Mutations in a minibinder designed against a DUF952-domain-containing protein

Target, from Auriculariales (possibly one domain of the protein): MADTAAQSPRFVYKLLSSAPPEPLQSSKPLVTALDEQDGFMHLSTALQVPKTLARFYSKDEFIWIVKIPFTGAFLEASKWDASSTGELFPHLYGDVAVDQEKDGWSIRKVKRAADEDWFKALDGASWLEF

Starting binder, 87 residues: SSELERAFEEYLEIFREFAREAIKKAKKGSSAILSYYRFFERNFASQFERIKNSGLSEEEKLKRLERIYRARLPEFLAFILELLKKQ

The predicted pose of the binder on its target:
Amino acid sequence: MADTAAQSPRFVYKLLSSAPPEPLQSSKPLVTALDEQDGFMHLSTALQVPKTLARFYSKDEFIWIVKIPFTGAFLEASKWDASSTGELFPHLYGDVAVDQEKDGWSIRKVKRAADEDWFKALDGASWLEF
Amino acid sequence: SSELERAFEEYLEIFREFAREAIKKAKKGSSAILSYYRFFERNFASQFERIKNSGLSEEEKLKRLERIYRARLPEFLAFILELLKKQ
């Protein structure tokens, strides 16, 4: 398995350009068109969130970040896959049932100024925990 | 232990020096590089604290910290370069 992940994160994050429905009852509403194309859900660790935003959400002024405890069925359905640069990213294979409140999932809308880099917009975001 | 904390500070200084050099080379992106470094530093420190507070032996703590450093360094450098190229 992903023994090449240097330290297992306590949380992983899904980045969305539109608000997901709440309360979440499964991971399925979080699936993007890219996820469907690739056959797995793209996720980020806390360290990867600002990088992914800078790379793929450079024109978005706000996004929704779903904070997901990386445990249980979600963890068991996840794999660490290398990107083209060799960096490992968490990917969820299949769908997972969710009880948003009981499972401790949370969703935040984050807004930035149009030309503000995402790293500055997330400066001091202590809720982005590894 | 003081050895573990010294190792952490030495690793962190390596990241800090790379960030400092990148900021010197940046034309428009120095703010992004600085913000990324601050975010990275906080998360690297958090990973260190989990190791420090674990029940592992001191030898194993040092090995785990080195493993994290070795994983994070190429990731950090690759993204710093990416930020510089977007100048």

The site centred on the target's hydrophobic Leu47, Pro50, Phe119, Leu128 and Phe130, bordered by polar and charged residues including Gln7, Arg10, Lys51, Glu87 and Asp117. The binder met it with helices 2 and 3. All structures and outcomes here were computed, and none was confirmed by experiment. Each variant was made from, and compared with, the best design so far, called the incumbent.

For Phe40Tyr with Ile68Ala, the model expected binding to fall sharply. Tyr40, in helix 2, made fuller contact with target Leu47, but Ala68, in helix 3, only grazed target Ala6 and Gln7, against which isoleucine had rested. Losing that bulk may have loosened the interface, although neither mutation was tested alone.

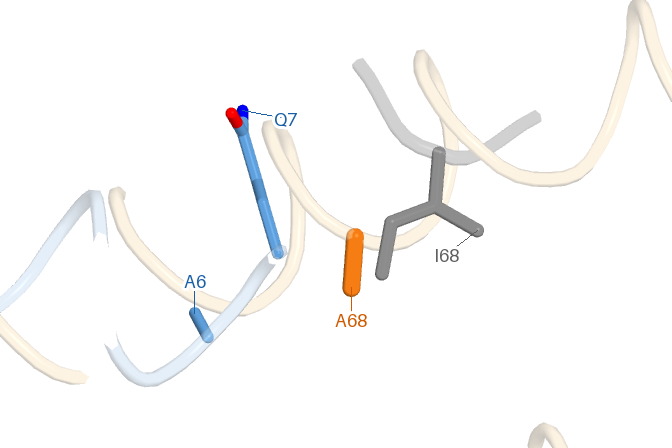
Ile68Ala beside target Ala6 and Gln7, with the old side chain gray, the new one orange and target residues blue. Each close-up shows one of several predicted models, with close polar atoms joined by dashes; the text goes by what most predictions agree on, which may be fewer bonds.

The Ser35Ala, Arg72Met variant was predicted to be a worse binder than the incumbent. Ala35, in helix 2, largely withdrew from target Phe119, while Met72, in helix 3, kept target Leu47 and added Phe130. The binder repositioned, and its Arg42 lost a hydrogen bond to the target's Ala125 backbone. The cost could not be assigned to either mutation.

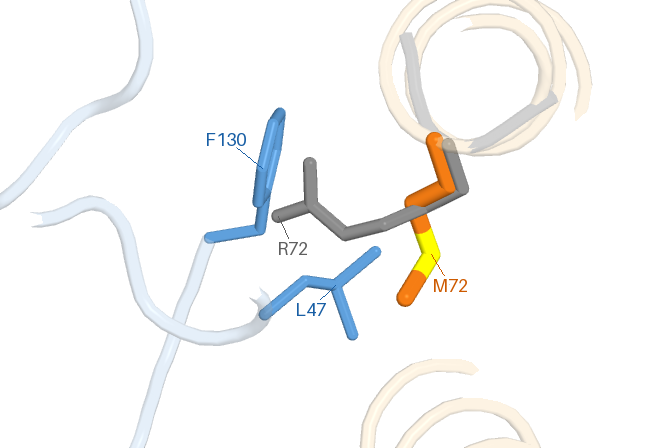
Arg72Met with target Leu47 and Phe130, the old binder overlaid on the new pose.

Introducing Tyr36Asp into helix 2 lowered the predicted affinity. Tyrosine had lain against target Lys51 and Phe119, whereas aspartate reached only Phe119, and the binder moved. A short, charged side chain was probably a poor substitute for a ring on this largely nonpolar surface.

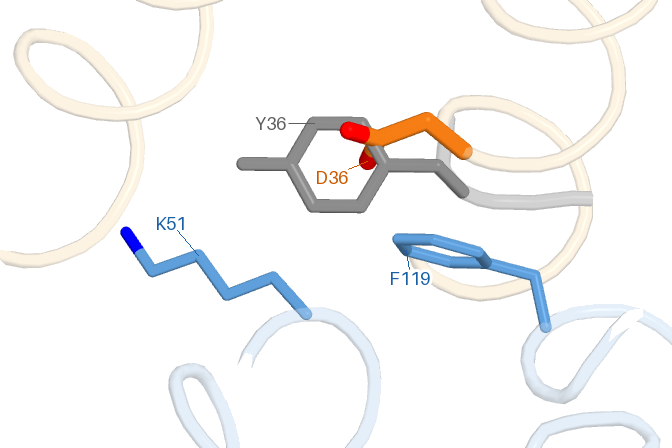
Tyr36Asp with target Lys51 and Phe119.

For Arg38Met, Arg42Gln and Arg50Ile together, all in helix 2, binding was expected to drop steeply. Arg42 had hydrogen-bonded to the target's Ala125 backbone, and Arg50 to its Gln7 and Ser8 backbone. In the altered pose, Met38 met target Ala6, Gln42 bonded to Gln7, and Ile50 lay by Gly86. Removing these arginines together may have released the helix from its polar anchors.

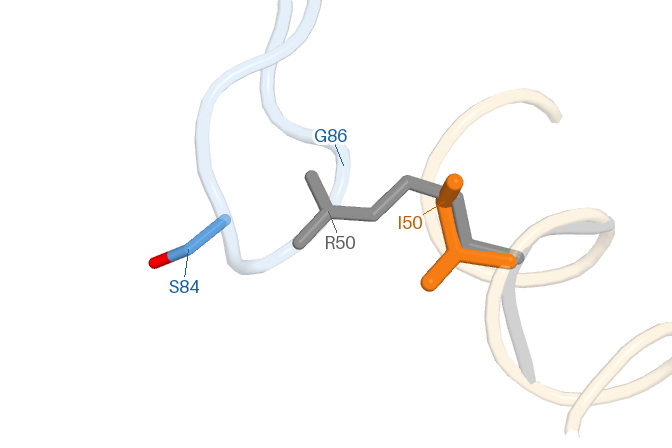
Arg50Ile with target Ser84 and Gly86, the old binder overlaid on the new pose.

The Glu75Gln variant was modelled as a far worse binder than the incumbent. Glu75, in helix 3, sat near the like-charged target Glu87, and glutamine kept that contact without the apparent repulsion. The contacts did not explain the loss, though the acid may have complemented nearby target Lys51.

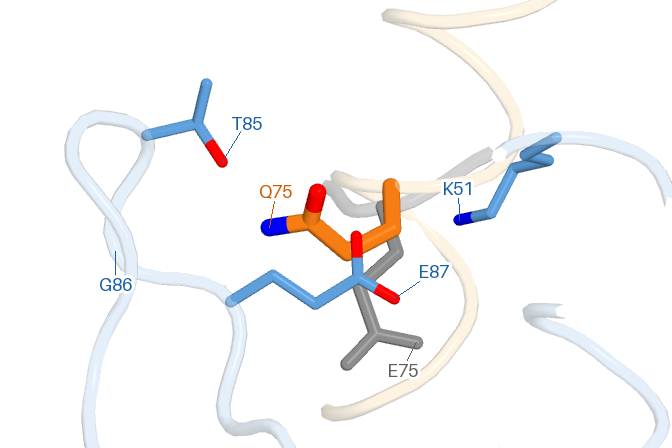
Glu75Gln with target Lys51, Thr85, Gly86 and Glu87.

Introducing Gln47Leu into helix 2 reduced the predicted affinity. The glutamine had touched target Gln7 and Phe130, and its backbone had hydrogen-bonded to Gln7. Leucine retained only a nonbonded contact with Gln7, suggesting that a purely hydrophobic side chain fitted this partly polar edge less well.

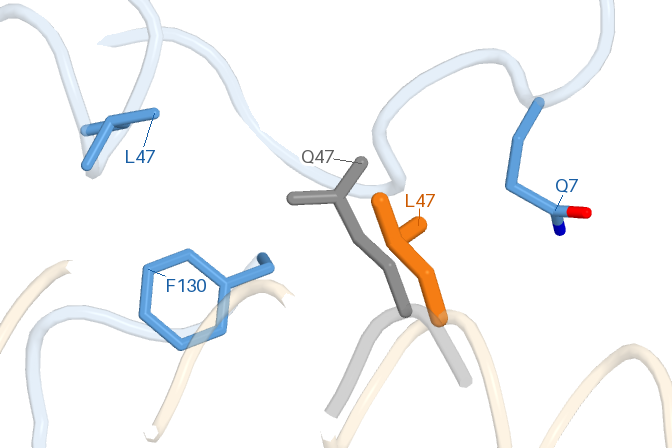
Gln47Leu with target Gln7, Leu47 and Phe130.

For Ala32Gln, the model expected a large fall in binding. Ala32, in helix 2, rested against target Asp117, and glutamine reached Phe119 as well. The added contact did not account for the result, but the position may have had little room for a long side chain.

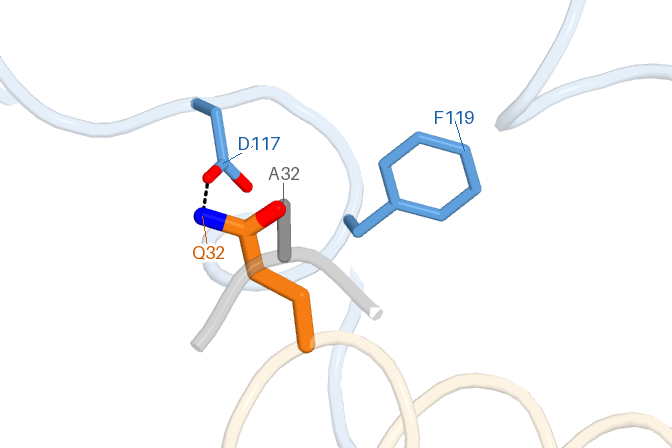
Ala32Gln with target Asp117 and Phe119.

The variant combining Arg42Tyr, Arg50Met and Arg67Tyr was predicted to bind far worse than the incumbent. These arginines, in helices 2 and 3, had hydrogen-bonded to the target backbone at Ala125, Ser8 and Ala5, respectively. The variant could not be placed reliably, so the loss of those bonds was only a plausible cause.

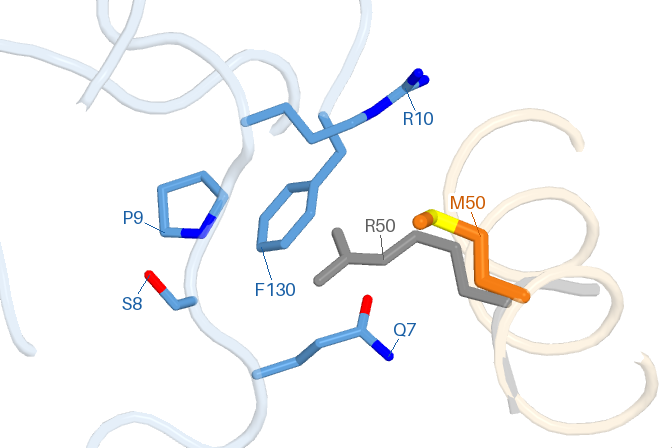
Arg50Met with target Gln7, Ser8, Pro9, Arg10 and Phe130, the variant overlaid on the earlier design's pose.

Introducing Arg50Met alone lowered the predicted affinity. Methionine lay against target Phe130 and escaped the like charge of Arg10, but gave up the hydrogen bonds to Gln7 and Ser8. Binder Arg72 also left target Leu47. The new nonpolar contact apparently did not repay these losses.

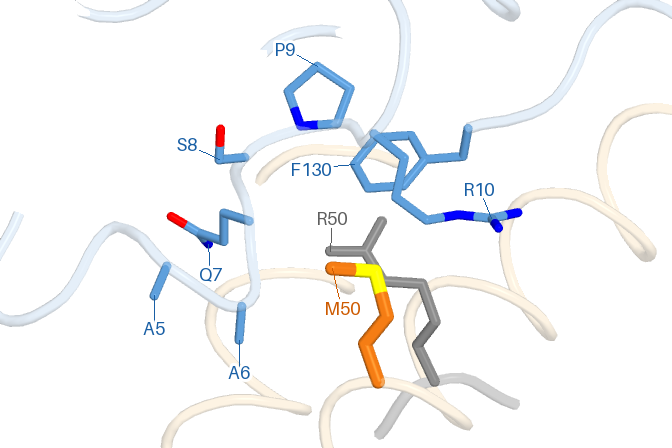
Arg50Met with target residues Ala5 through Arg10 and Phe130.

For Phe39Tyr, Arg50Tyr and Ala71Gly together, the model expected binding to hold. Tyr39, in helix 2, kept the ring's contacts with target Ala46, Leu47, Pro50 and Leu128, reached Leu122, and hydrogen-bonded to the Ala46 backbone. Tyr50 traded arginine's hydrogen bonds for contact with target Arg10, and Gly71, in helix 3, lost a marginal contact with Ala6. Gains and losses may have cancelled, and the mutations were not retained.

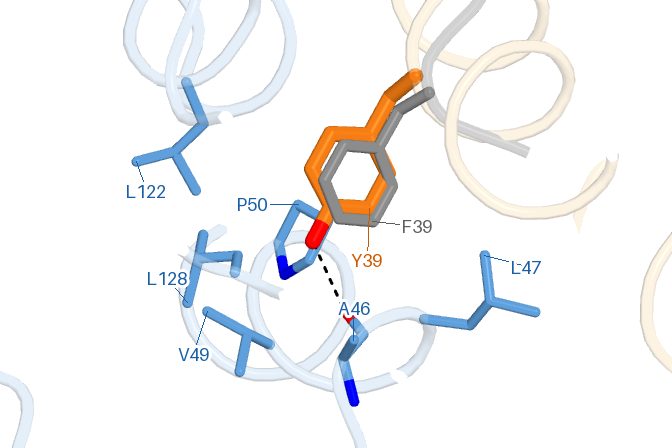
Phe39Tyr with target Ala46, Leu47, Val49, Pro50, Leu122 and Leu128.

The Glu75Lys variant was predicted to be a much worse binder than the incumbent. Lysine might have paired with target Glu87, yet no dependable binding arrangement emerged. Together with Glu75Gln, this suggested that the negative charge was useful and that the nearest acid was a poor guide to the position's needs.

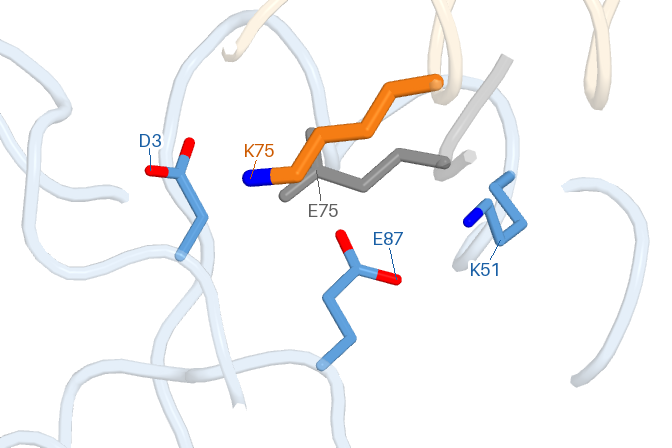
Glu75Lys with target Asp3, Lys51 and Glu87.

Introducing Ala19Lys into helix 1 raised the predicted affinity, and this variant became the incumbent. Neither residue made lasting contact with the target. The binder nevertheless resettled: its Ser35 hydrogen-bonded to target Asp117, and its Phe39 left Ala46 for Phe119 and Leu122. Similar movements of Phe39 had accompanied earlier losses, so the contacts left this presumably indirect gain unexplained.

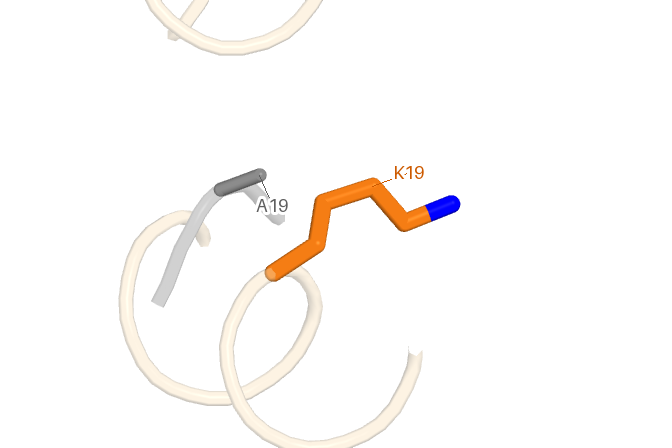
Ala19Lys, with no target residue close enough to be drawn.

For Glu58Asp, Arg64Lys and Ala78Gln, all in helix 3, binding was expected to fall. Position 58 stayed off the interface, Lys64 brushed target Gln7 where arginine had been near Arg10, and Gln78 gained a hydrogen bond to target Arg55 and contact with Thr85. However, the binder slid back toward its starting contacts and lost the bond from Ser35 to target Asp117, which may have outweighed those additions.

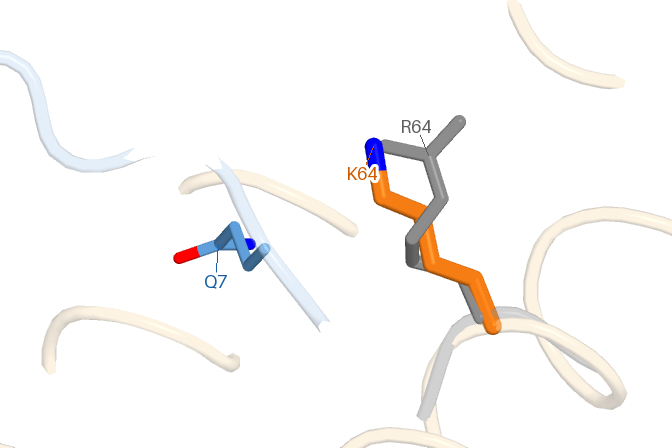
Arg64Lys with target Gln7, the old binder overlaid on the new pose.

The Glu41Ala variant was modelled as a weaker binder than the incumbent. Neither side chain at this helix 2 position engaged the target consistently, yet the same slide occurred, with binder Phe39 leaving target Phe119 and Leu122. Any influence of the glutamate was probably indirect, perhaps through the binder's own structure or charge.

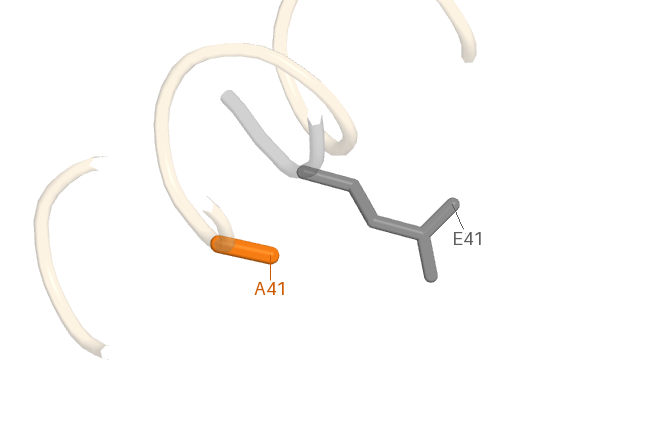
Glu41Ala, with no target residue near enough to be shown.

Introducing Gln47Lys greatly lowered the predicted affinity. In the incumbent, Gln47 hydrogen-bonded to the target backbone at Leu128 and Phe130 and touched Glu129. Lysine bonded to the target's Gln7 backbone instead, and the binder was displaced. A positive charge may have been unwelcome in the vicinity of target Arg10.

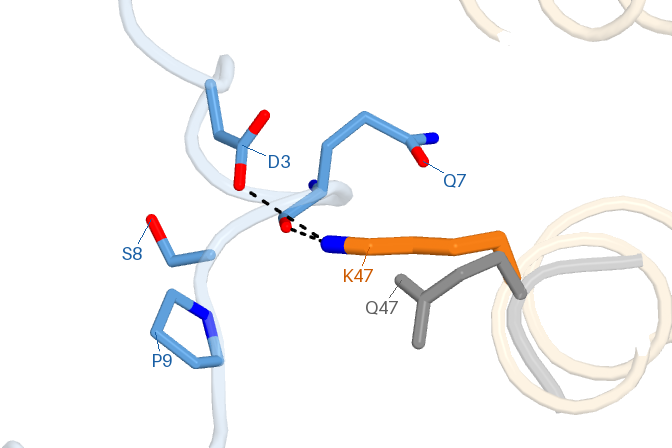
Gln47Lys with target Asp3, Gln7, Ser8 and Pro9, the old binder overlaid on the new pose.

For Arg42Tyr, Asn43Tyr and Phe79Leu together, the model expected binding to fall sharply. In helix 2, Arg42 had formed a salt bridge with target Asp123, and Asn43 had hydrogen-bonded to the backbone of Gly124, Ala125 and Leu128. Phe79, in helix 3, had covered target Lys51 and Phe119. The variant's placement was too uncertain to interpret, but bulky rings would be unlikely to reproduce those polar bonds.

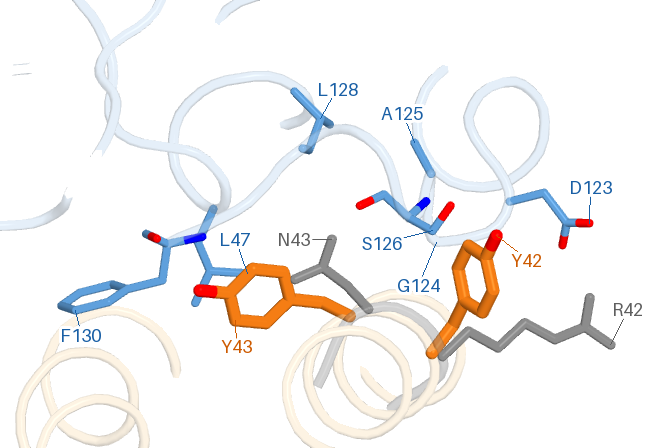
Asn43Tyr and Arg42Tyr with target Leu47, Asp123 through Ser126, Leu128 and Phe130, the variant overlaid on the earlier design's pose.

The Ala32Ser, Ser35Ala, Phe39Leu variant was predicted to bind better than the incumbent and replaced it. Along helix 2, Ser32 took over the hydrogen bond to target Asp117 from position 35 and touched Phe119, while Ala35 lay against Phe119 and Asp123. Leu39 nestled among target Leu47, Pro50 and Leu128. As the binder moved, its Arg42 exchanged the salt bridge to target Asp123 for backbone bonds at Ala125 and Leu128. Compact side chains may have seated the helix better, but no mutation could be credited individually, and Ser35Ala had also appeared in a losing pair.

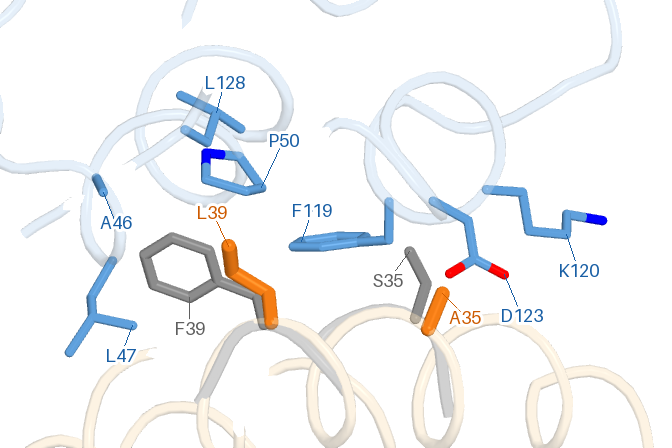
Phe39Leu and Ser35Ala with target Ala46, Leu47, Pro50, Phe119, Lys120, Asp123 and Leu128, the old binder overlaid on the new pose.

Introducing Phe40Val with Gln47Glu raised the predicted affinity, and both were carried forward. Val40 preserved contact with target Leu47. Glu47 gave up glutamine's hydrogen bonds to target Gln7 but formed a salt bridge with Arg10 and stayed against Phe130. Binder Tyr36 gained contacts with target Leu47 and Pro50, including a hydrogen bond to the Leu47 backbone. Charge pairing would fit the earlier results for leucine and lysine at position 47, although the smaller valine may also have contributed.

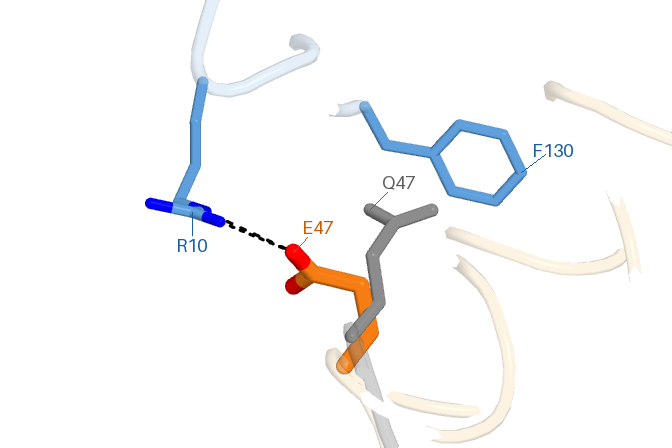
Gln47Glu with target Arg10 and Phe130, the old binder overlaid on the new pose.

For Ala78Gln alone, the model expected binding to stay about the same, and the incumbent was kept. Alanine had only skimmed target Lys51 and Glu87, whereas glutamine leaned on Thr85. This peripheral helix 3 contact appeared to add little.

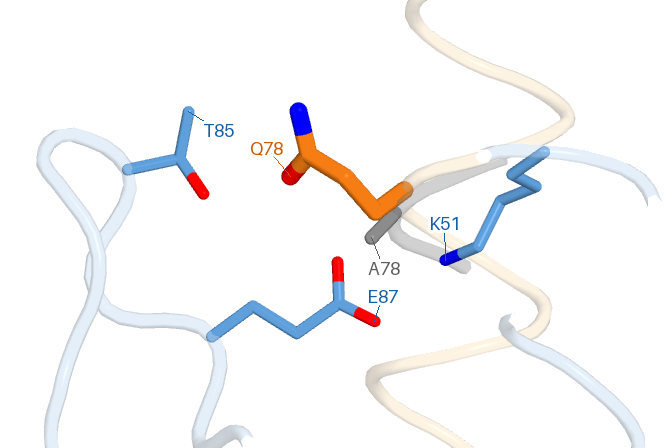
Ala78Gln with target Lys51, Thr85 and Glu87.

The best design carried Ala19Lys, Ala32Ser, Ser35Ala, Phe39Leu, Phe40Val and Gln47Glu. It was predicted to bind far better than the starting design, with a confidently modelled interface.

Final binder: SSELERAFEEYLEIFREFKREAIKKAKKGSSSILAYYRLVERNFASEFERIKNSGLSEEEKLKRLERIYRARLPEFLAFILELLKKQ

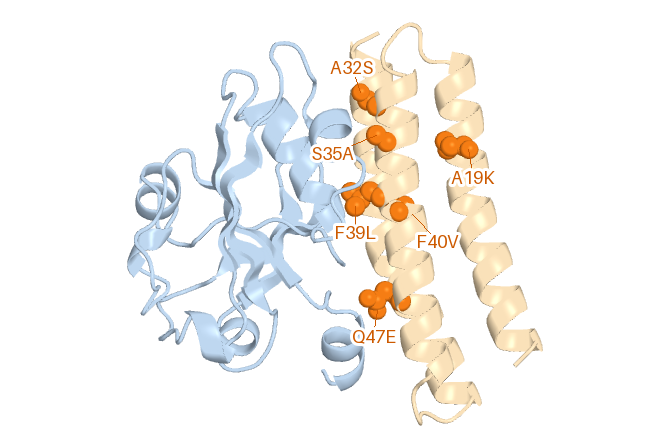
The final complex, with the target pale blue, the binder pale orange and side chains differing from the start as orange spheres.

Overall, the predictions favored a nonpolar centre on helix 2, with an aromatic Tyr36 and aliphatic Leu39 and Val40 gathered around target Leu47 and Pro50. They favored small residues at binder positions 32 and 35, with Ser32 bonding to target Asp117. On helix 3, the best design kept Ile68 and Arg72 against target Phe130 and Phe79 against Phe119, though none was tested alone.

Around this centre, the predictions favored hydrogen-bond donors, Arg42 and Asn43, facing the target backbone from Ala125 to Phe130. They also favored complementary charges: binder Glu47 opposite target Arg10, Arg38 opposite Asp123, and Arg67 opposite Asp3. Glutamate was preferred at position 75, where it finally hydrogen-bonded to target Thr45, and Lys19 and Glu41 were favored without touching the target. The predictions argued against glutamine at 32, aspartate at 36, leucine or lysine at 47, methionine at 50, glutamine or lysine at 75, and replacing several interface arginines at once.